Designing a nanobody against Brassica BnaCnng60450D

The target is BnaCnng60450D, a protein from Brassica, and the sequence we use may be just one domain of it. The site is a mostly helical surface, where a hydrophobic stretch of leucines and a phenylalanine lies near a more polar stretch running from helix into loop. Our binder is a nanobody of 126 residues. The structures and binding outcomes are all predictions, with no affinity measurement behind them.

Target sequence: MDLFITWENDANHLVDDIEWIQIHGTCWAYSLRRHMNAACRIANLIDAESLSLAYLVNYMRMTSGLSDTLGLSSFDPVRPFLMLEGMVLDDDYRMLFAQFMRIPELPLPRGIRRFVVTDMIIHSLDHYQSNQDFEQAFVSAMNHSPITAAIPNYPSILSFIANPPQNNIYAPTLLELLFDDYPNLHVMFATGRGIYQGVPFVRFRDSSGLINGGFMNVEMGKGIIVKFVELIGACHYVIGAEMI

Starting nanobody: EVQLVESGGGLVQAGDSLRLSCTASGRTFSDFSFAWFRQAPGKEREFVSVIDDSPDETDYADSVRGRFSISADSAKNTVYLQMNSLKPEDTAVYYCAVRTRTYDKRTGDTIREVHWGQGTQVTVSS

Computed backbone of the complex, before any changes:
């Protein structure tokens, strides 16, 4: 596999080794946590620390009714969380959990550092005049960082996992691509892109636990990737007027 | 606005051939992809074949692969299904379908719709 770009070897560790396998339908949370980690590392807000996956999932469950057993059909509900509430360090959330011996209640105590973005830009294929325009925007975004992106959760994903093609690049069936709706998304973290035997592809860090090595290659050029996210202006603050 | 008219169905014997046609009208042909589906009595509608207009990529259900062939004539806004070596289990109402993509610059939305024909009966007697 020849990669035009990869963030996997970046000196700031923007792509970690796979060590988490999602429970239930939380692929969206794993990818967004990885994306926020990368955004905060690019902005020099964190180094070896990681942002709390558990807080992201618990906050969304408590405030918007998202279940960890259901997939995500839209990124929109997460936008106020990443822009206003903010993520917290995993160590801080684990400390609160240990202190209370249960899921911490909202709002979290004052003095906990919050990590937010100035904007979460959600790109949808349906908002572009052509697949080509969408994919150009996707490539442009990938030139700046690894990013959260989504494909339709087609049944052919399972067929690919069970019997991958020789080139190990996923594409839906023609019927799926041309005629099926995609109400549910499979959300992953785009870490690279390249070309193999003339087939352009994006390399995704997957959290399903079903793919050996934890990476999935998805064909570009046919409108298979349908959403991606840009995180703009990562910063942090502490409630209580204390600056960090 | 998009209308599909199917033709070419009928009663044939096992082993015979039959050619279905579907003509699209309304919008420009370059904006859509065609598929054939079928529905036997008491069964759910099932996929038969699909063609992408450009490039000419095709696919088939396993039950018809090697026997059926889909093609298009863009000059006539027509898609065809050539059915060879017909079997009694091919008996069904055959539907033509087209998917259209319309971008509305005022709203910023892309609307994707599937339009269905009325169906044409194919009956294969043993």
């Amino acid at each position: 596999m020849d990669l035009f770009i990869t963030w996997e070897n970046d000196a700031n560790h923007l792509v970690d080794d796979i060590e988490w396998i999602q429970i239930h339908g939380t692929c969206w949370a794993y990818s967004l946590r990885r994306h926020m980690n990368a955004a905060c590392r690019i902005a020099n807000l964190i180094d070896a620390e990681s942002l709390s996956l558990a807080y992201l999932v618990n906050y969304m469950r408590m405030t918007s009714g998202l279940s960890d057993t259901l997939g995500l059909s839209s990124f929109d509900p997460v936008r106020p969380f990443l822009m206003l509430e903010g993520m917290v360090l995993d160590d801080d959330y684990r400390m609160l959990f240990a202190q209370f011996m249960r899921i911490p209640e909202l709002p979290l105590p004052r003095g906990i550092r919050r990590f937010v973005v100035t904007d979460m830009i959600i790109h949808s294929l349906d908002h572009y005049q052509s697949n080509q325009d969408f994919e150009q925007a996707f490539v442009s975004a990938m030139n700046h960082s690894p990013i959260t992106a989504a494909i339709p959760n087609y049944p052919s994903i399972l067929s690919f996992i069970a019997n991958p093609p020789q080139n190990n690049i996923y594409a839906p069936t023609l019927l799926e691509l041309l005629f099926d709706d995609y109400p549910n998304l499979h959300v992953m973290f785009a870490t690279g892109r390249g070309i193999y035997q003339g087939v352009p592809f994006v390399r995704f860090r997957d959290s399903s636990g079903l793919i050996n090595g934890g990476f999935m290659n998805v064909e570009m050029g046919k409108g298979i990737i349908v959403k991606f996210v840009e995180l703009i202006g990562a910063c942090h603050y502490v409630i209580g007027a204390e600056m960090i | 606005e998009v209308q599909l008219v199917e033709s070419g169905g009928g009663l044939v014997q096992a082993g015979d051939s039959l050619r279905l046609s579907c003509t699209a009208s309304g919008r420009t042909f370059s904006d859509f992809s065609f598929a054939w589906f079928r529905q036997a009595p008491g069964k759910e509608r099932e996929f038969v074949s699909v063609i992408d207009d450009s490039p000419d990529e095709t696919d088939y259900a396993d039950s018809v692969r090697g026997r059926f062939s889909i093609s298009a004539d863009s000059a006539k806004n027509t898609v065809y299904l050539q059915m060879n070596s017909l079997k009694p289990e091919d008996t069904a109402v055959y539907y033509c379908a087209v998917r259209t993509r319309t971008y509305d610059k005022r709203t910023g939305d892309t609307i994707r719709e599937v339009h269905w024909g009325q169906g044409t009966q194919v009956t294969v007697s043993s």

Residues are numbered sequentially along each chain, not by an antibody scheme. At the start, the target's Leu174, Leu175, Leu178 and Phe179 meet the nanobody's framework and all three CDR loops, while CDR3 also reaches the target's Asp126, Tyr128 and Gln129. Every substitution is in the nanobody, and each mutant is built from and compared with the best design so far, which we call the incumbent.

1. We begin with F34L and A35Y in CDR1 and V98W in CDR3, and the mutant is predicted to bind much more weakly. In the starting design, the nanobody's Ala35 rests against the target's Phe179, which its Phe34 and Val98 only graze. The mutant cannot be placed on the target reliably, so we have no new contacts to read. Tyrosine and tryptophan may simply be too large for the space around Phe179, though the three changes cannot be separated.

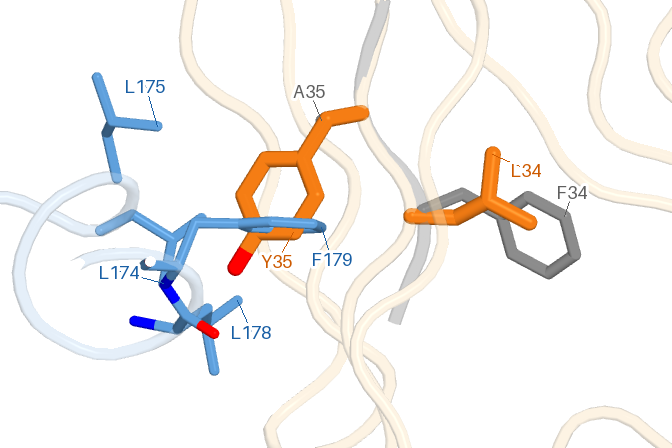
A35Y and F34L laid onto the earlier pose near target Leu174, Leu175, Leu178 and Phe179, with old side chains gray, new ones orange and target residues blue. Each close-up shows one of several predicted models, with close polar atoms joined by dashes; the discussion ignores those that don't recur across predictions.

2. With F34Y in CDR1, D59W in CDR2 and R101Q in CDR3, predicted affinity is far lower. The nanobody's Asp59 lies against the target's Leu174, while its Phe34 and Arg101 just brush target Phe179 and Asn131, respectively. Tryptophan beside a leucine sounds attractive, but a large ring needs room as well as a hydrophobic partner. No trustworthy binding mode emerges, so crowding is only a guess, and the starting design stays.

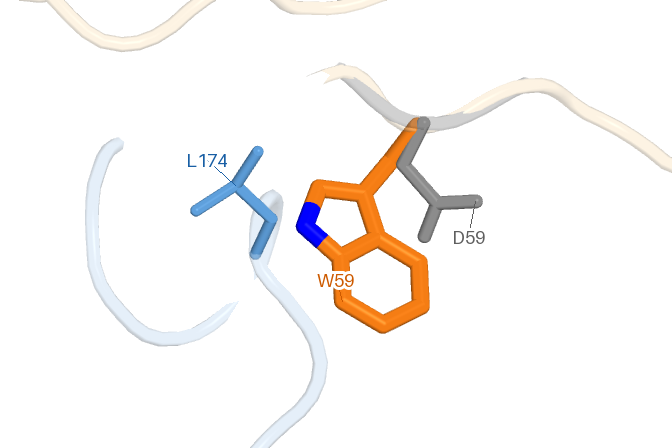
D59W laid onto the earlier pose, beside target Leu174.

3. Next come A35L in CDR1 and Y103K in CDR3, which are predicted to weaken binding sharply and leave the pose uncertain. Leucine adds bulk where the nanobody's Ala35 meets target Phe179. Lysine replaces the flat ring of its Tyr103, which lies against target Tyr128 and Gln129, with a flexible, charged chain. Either could be responsible, although both enlargements at position 35 have now accompanied a large predicted loss.

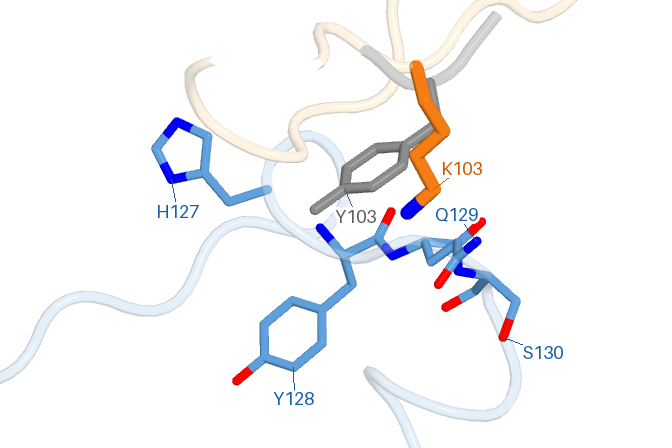
Y103K laid onto the earlier pose, with target His127, Tyr128, Gln129 and Ser130.

4. F34W in CDR1 and Y103W in CDR3 give a mutant that is predicted to bind more tightly. The nanobody's Trp103 keeps the tyrosine's contacts with target Tyr128 and Gln129 and extends to His127. Its Trp34, like the phenylalanine before it, hardly reaches target Phe179, and its Thr110 gives up a hydrogen bond to the backbone of target Asp126. The broader ring at 103 is a plausible source of the gain, but an indirect contribution from position 34 is possible. Both tryptophans go forward in the new incumbent.

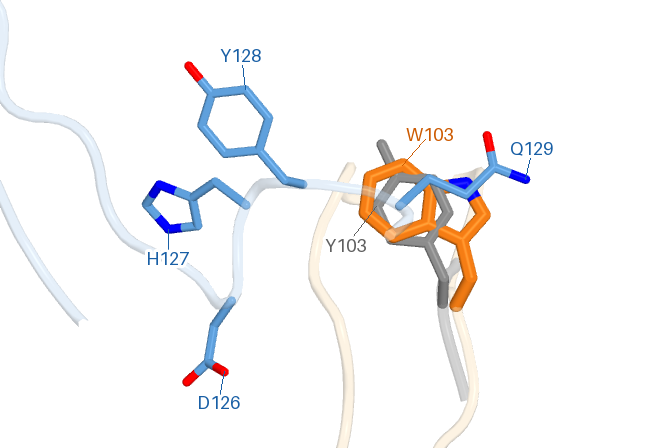
Y103W with target Asp126, His127, Tyr128 and Gln129.

5. Now we try S33D in CDR1 with E57D in CDR2, and predicted affinity falls a long way. In the incumbent, Ser33 sits against the target's Leu178 and Phe179, and Glu57 forms a salt bridge with the target's Lys222. The mutant puts a charge beside hydrophobic side chains and shortens the acid that reaches the lysine. Both could be costly, but without a dependable model of the complex we cannot blame either one.

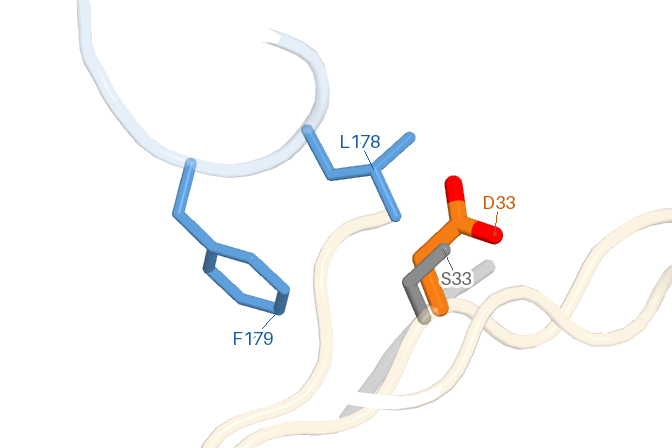
S33D beside target Leu178 and Phe179.

6. The mutant carrying S33R in CDR1 and V50I in CDR2 is predicted to bind far more weakly. Its Arg33 leaves target Phe179, lies along Leu177 and Leu178, and hydrogen-bonds to the backbone of Leu177 and Lys222. Its Ile50 also leaves Phe179, touching target Leu174, Leu175 and Leu178.

The changes spread. The nanobody's Ala35, Asp52 and Asp59 lose their contacts with target Phe179, Leu178 and Leu174, respectively, and its Glu57 ends up near the like charge of target Glu219. Its Phe37 now meets Phe179 and its Arg99 bonds to the target's Leu177 backbone, but these additions apparently do not compensate. The larger side chains seem to shift the whole fit.

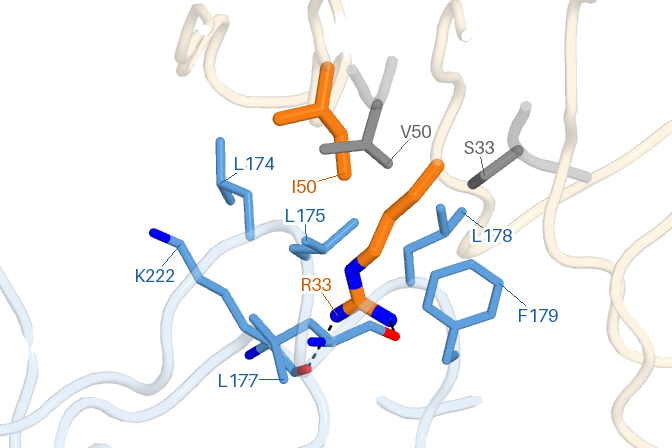
V50I and S33R with target Leu174, Leu175, Leu177, Leu178, Phe179 and Lys222.

7. Pairing S33N in CDR1 with R99Y in CDR3 makes predicted affinity much lower. Like Ser33, the incumbent's Arg99 lies against target Leu178 and Phe179, and it also hydrogen-bonds to the Leu178 backbone. Arginine suits this job, having a long nonpolar stem and a polar tip, and a rigid tyrosine may be unable to do both things. That remains an inference, since position 33 changes too and the mutant has no convincing pose.

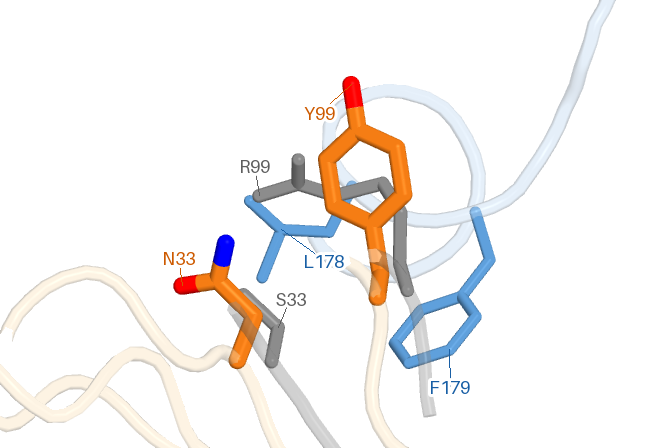
R99Y and S33N beside target Leu178 and Phe179.

8. For W34M in CDR1 with R101Y in CDR3, the prediction is much weaker binding, again with no clear placement on the target. In this incumbent, Arg101 hydrogen-bonds to the backbone of target Tyr128 and Gln129, an arrangement tyrosine would struggle to copy. The nanobody's Trp34 makes little contact, but position 34 typically faces into the fold, so methionine might alter how CDR1 is supported.

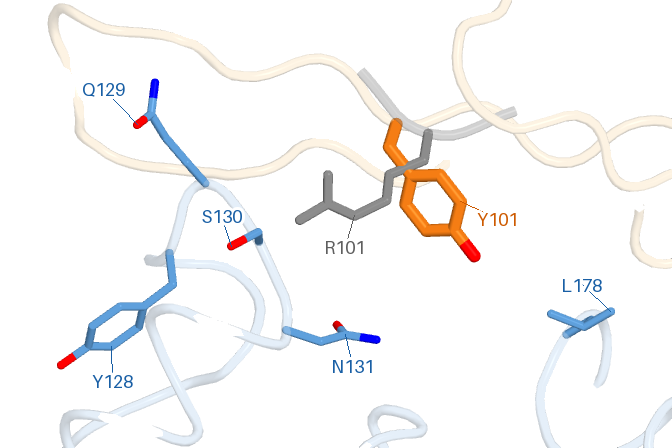
R101Y with target Tyr128, Gln129, Ser130, Asn131 and Leu178.

9. Here we combine S33D in CDR1, D52N in CDR2 and T110I in CDR3, and the mutant is predicted to bind more weakly. Its Asp33 still touches target Leu178 and Phe179, and its Asn52 still touches Leu178. Its Ile110 stays against target Asp126 and keeps the hydrogen bond between their backbones, but lacks the threonine's bond to the Tyr128 backbone. Losing the hydroxyl may matter here, though the other substitutions could account for the decline.

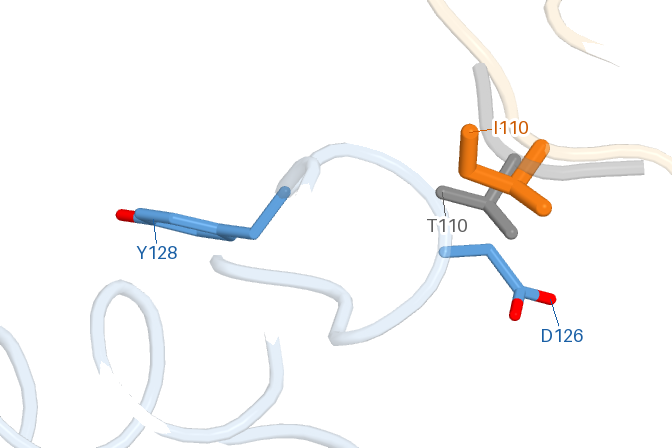
T110I with target Asp126 and Tyr128.

10. T110R and V114L, both in CDR3, leave predicted affinity essentially unchanged. The nanobody's Arg110 keeps the packing and backbone bond with target Asp126, and trades the hydrogen bond to Tyr128 for one to Asn131. Its Leu114 meets target Phe179 as the valine does, and its Arg99 gains a salt bridge with target Asp181. The exchanges may roughly cancel, and we keep the incumbent.

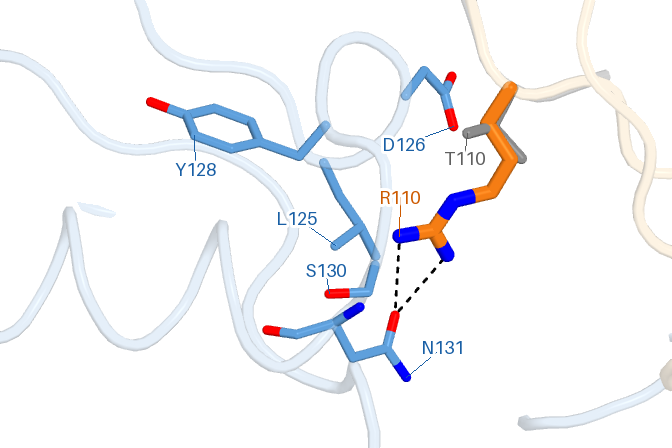
T110R with target Leu125, Asp126, Tyr128, Ser130 and Asn131.

11. When S33H in CDR1 accompanies T110I in CDR3, predicted affinity is lower. The nanobody's His33 retains contact with target Leu178 and Phe179. Its Ile110 still touches target Asp126, but this time the hydrogen bonds to both Asp126 and Tyr128 are gone, as is the one from its Arg101 to the target's Gln129 backbone. The salt bridge between nanobody Arg99 and target Asp181 appears again, but seemingly cannot offset a looser hold on the target's backbone.

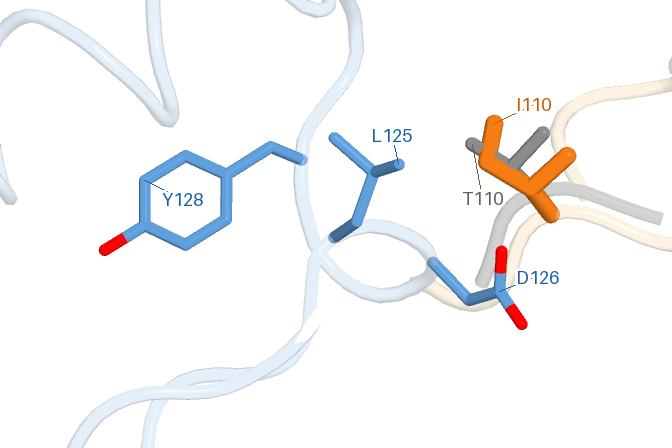
T110I with target Leu125, Asp126 and Tyr128.

12. With S33D in CDR1, P55G in CDR2 and D109V in CDR3, the mutant is predicted to bind more tightly. The nanobody's Asp109 only skims target Asp126 and His127, whereas Val109 settles against His127 and removes a negative charge near Asp126. Its Asp33 keeps the serine's contacts with target Leu178 and Phe179. Position 55 has no lasting contact before or after, though glycine could let CDR2 relax. Elsewhere, the nanobody's Glu57 comes to rest on target Leu174, its Arg99 pairs with Asp181, and its Asp52 leaves Leu178.

Valine is an appealing explanation, but nothing isolates it. Having appeared in two mutants with lower predicted affinity, Asp33 may be merely tolerated here. All three substitutions pass into the new incumbent.

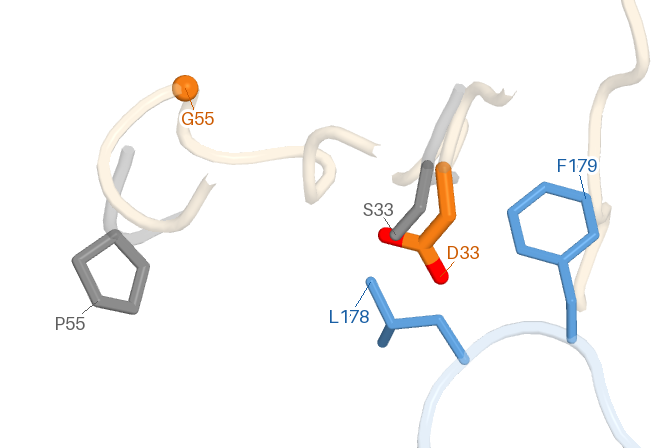
S33D and P55G, shown with target Leu178 and Phe179.

13. T58S in CDR2, together with V98F and T110E in CDR3, is predicted to bind much more weakly. The contacts do not explain it. Nanobody positions 58 and 98 remain on the fringes of target Leu174 and Phe179, respectively, and Glu110 keeps the packing and backbone bond with target Asp126. Repulsion between those two acids is possible, as is strain from an aromatic ring at 98.

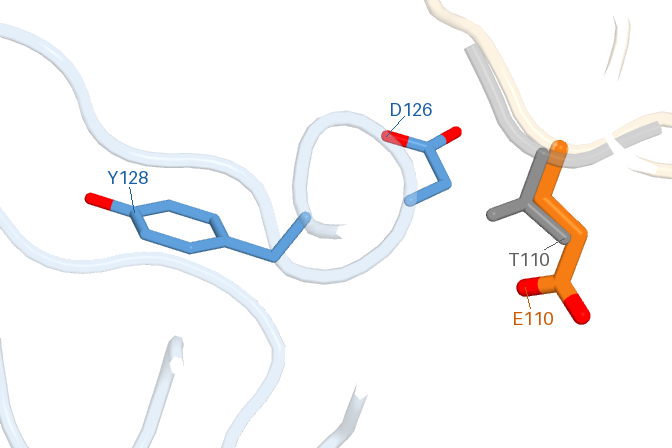
T110E with target Asp126 and Tyr128.

14. The combination of F29D in CDR1, E57D in CDR2 and T110I in CDR3 makes no real difference to predicted affinity, so the incumbent stays. Nanobody position 29 has no persistent contact with the target, Asp57 touches target Leu174 as the glutamate does, and Ile110 preserves the packing and backbone bond with target Asp126. E57D and T110I both featured in earlier predicted losses, so their effects may depend on their surroundings, or those losses may have come from their companions.

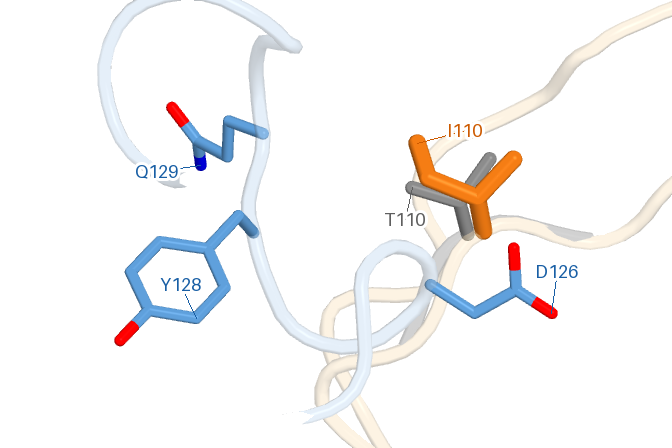
T110I with target Asp126, Tyr128 and Gln129.

The best design overall is mutant 12, carrying S33D, F34W, P55G, Y103W and D109V. It is predicted to bind much more tightly than the starting nanobody, with moderate confidence in the modelled interface.

Final nanobody: EVQLVESGGGLVQAGDSLRLSCTASGRTFSDFDWAWFRQAPGKEREFVSVIDDSGDETDYADSVRGRFSISADSAKNTVYLQMNSLKPEDTAVYYCAVRTRTWDKRTGVTIREVHWGQGTQVTVSS

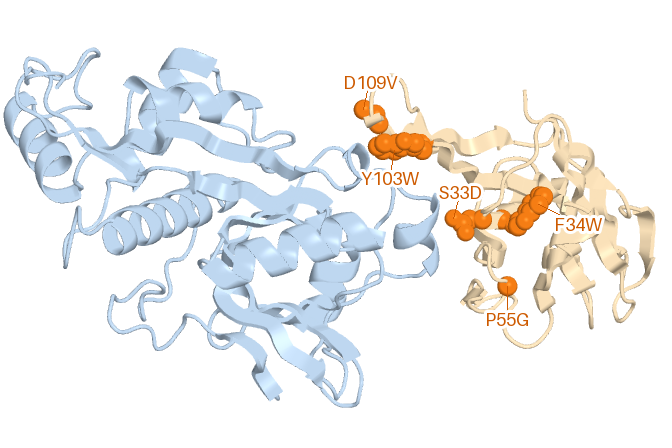
The final complex, with the target pale blue, the nanobody pale orange and the side chains that differ from the start as orange spheres.

So what does this target want? Around its Leu174, Leu175, Leu178 and Phe179, the predictions favor a close fit from mostly compact nanobody side chains: serine or aspartate at 33, alanine at 35, valine at 50, and valine or leucine at 114. The nanobody's framework Phe47 covers Leu175, and its Glu57 and Asp59 lie against Leu174. Arginine suits position 99, where it touches target Phe179, bonds to the backbone and pairs with Asp181.

Along the target's Asp126 to Gln129, the predictions favor a broad aromatic ring at nanobody position 103, a small hydrophobic residue at 109, and a backbone hydrogen bond from 110, where threonine, arginine and isoleucine can each serve. Tryptophan at 34 and glycine at 55 belong to the favored combination, with no clear direct role.

The predictions argue against added bulk at 35, 59 and 98, arginine at 33 together with isoleucine at 50, lysine at 103, glutamate at 110, and replacing Arg99 or Arg101. Because every substitution comes with others, these preferences describe combinations more securely than single residues.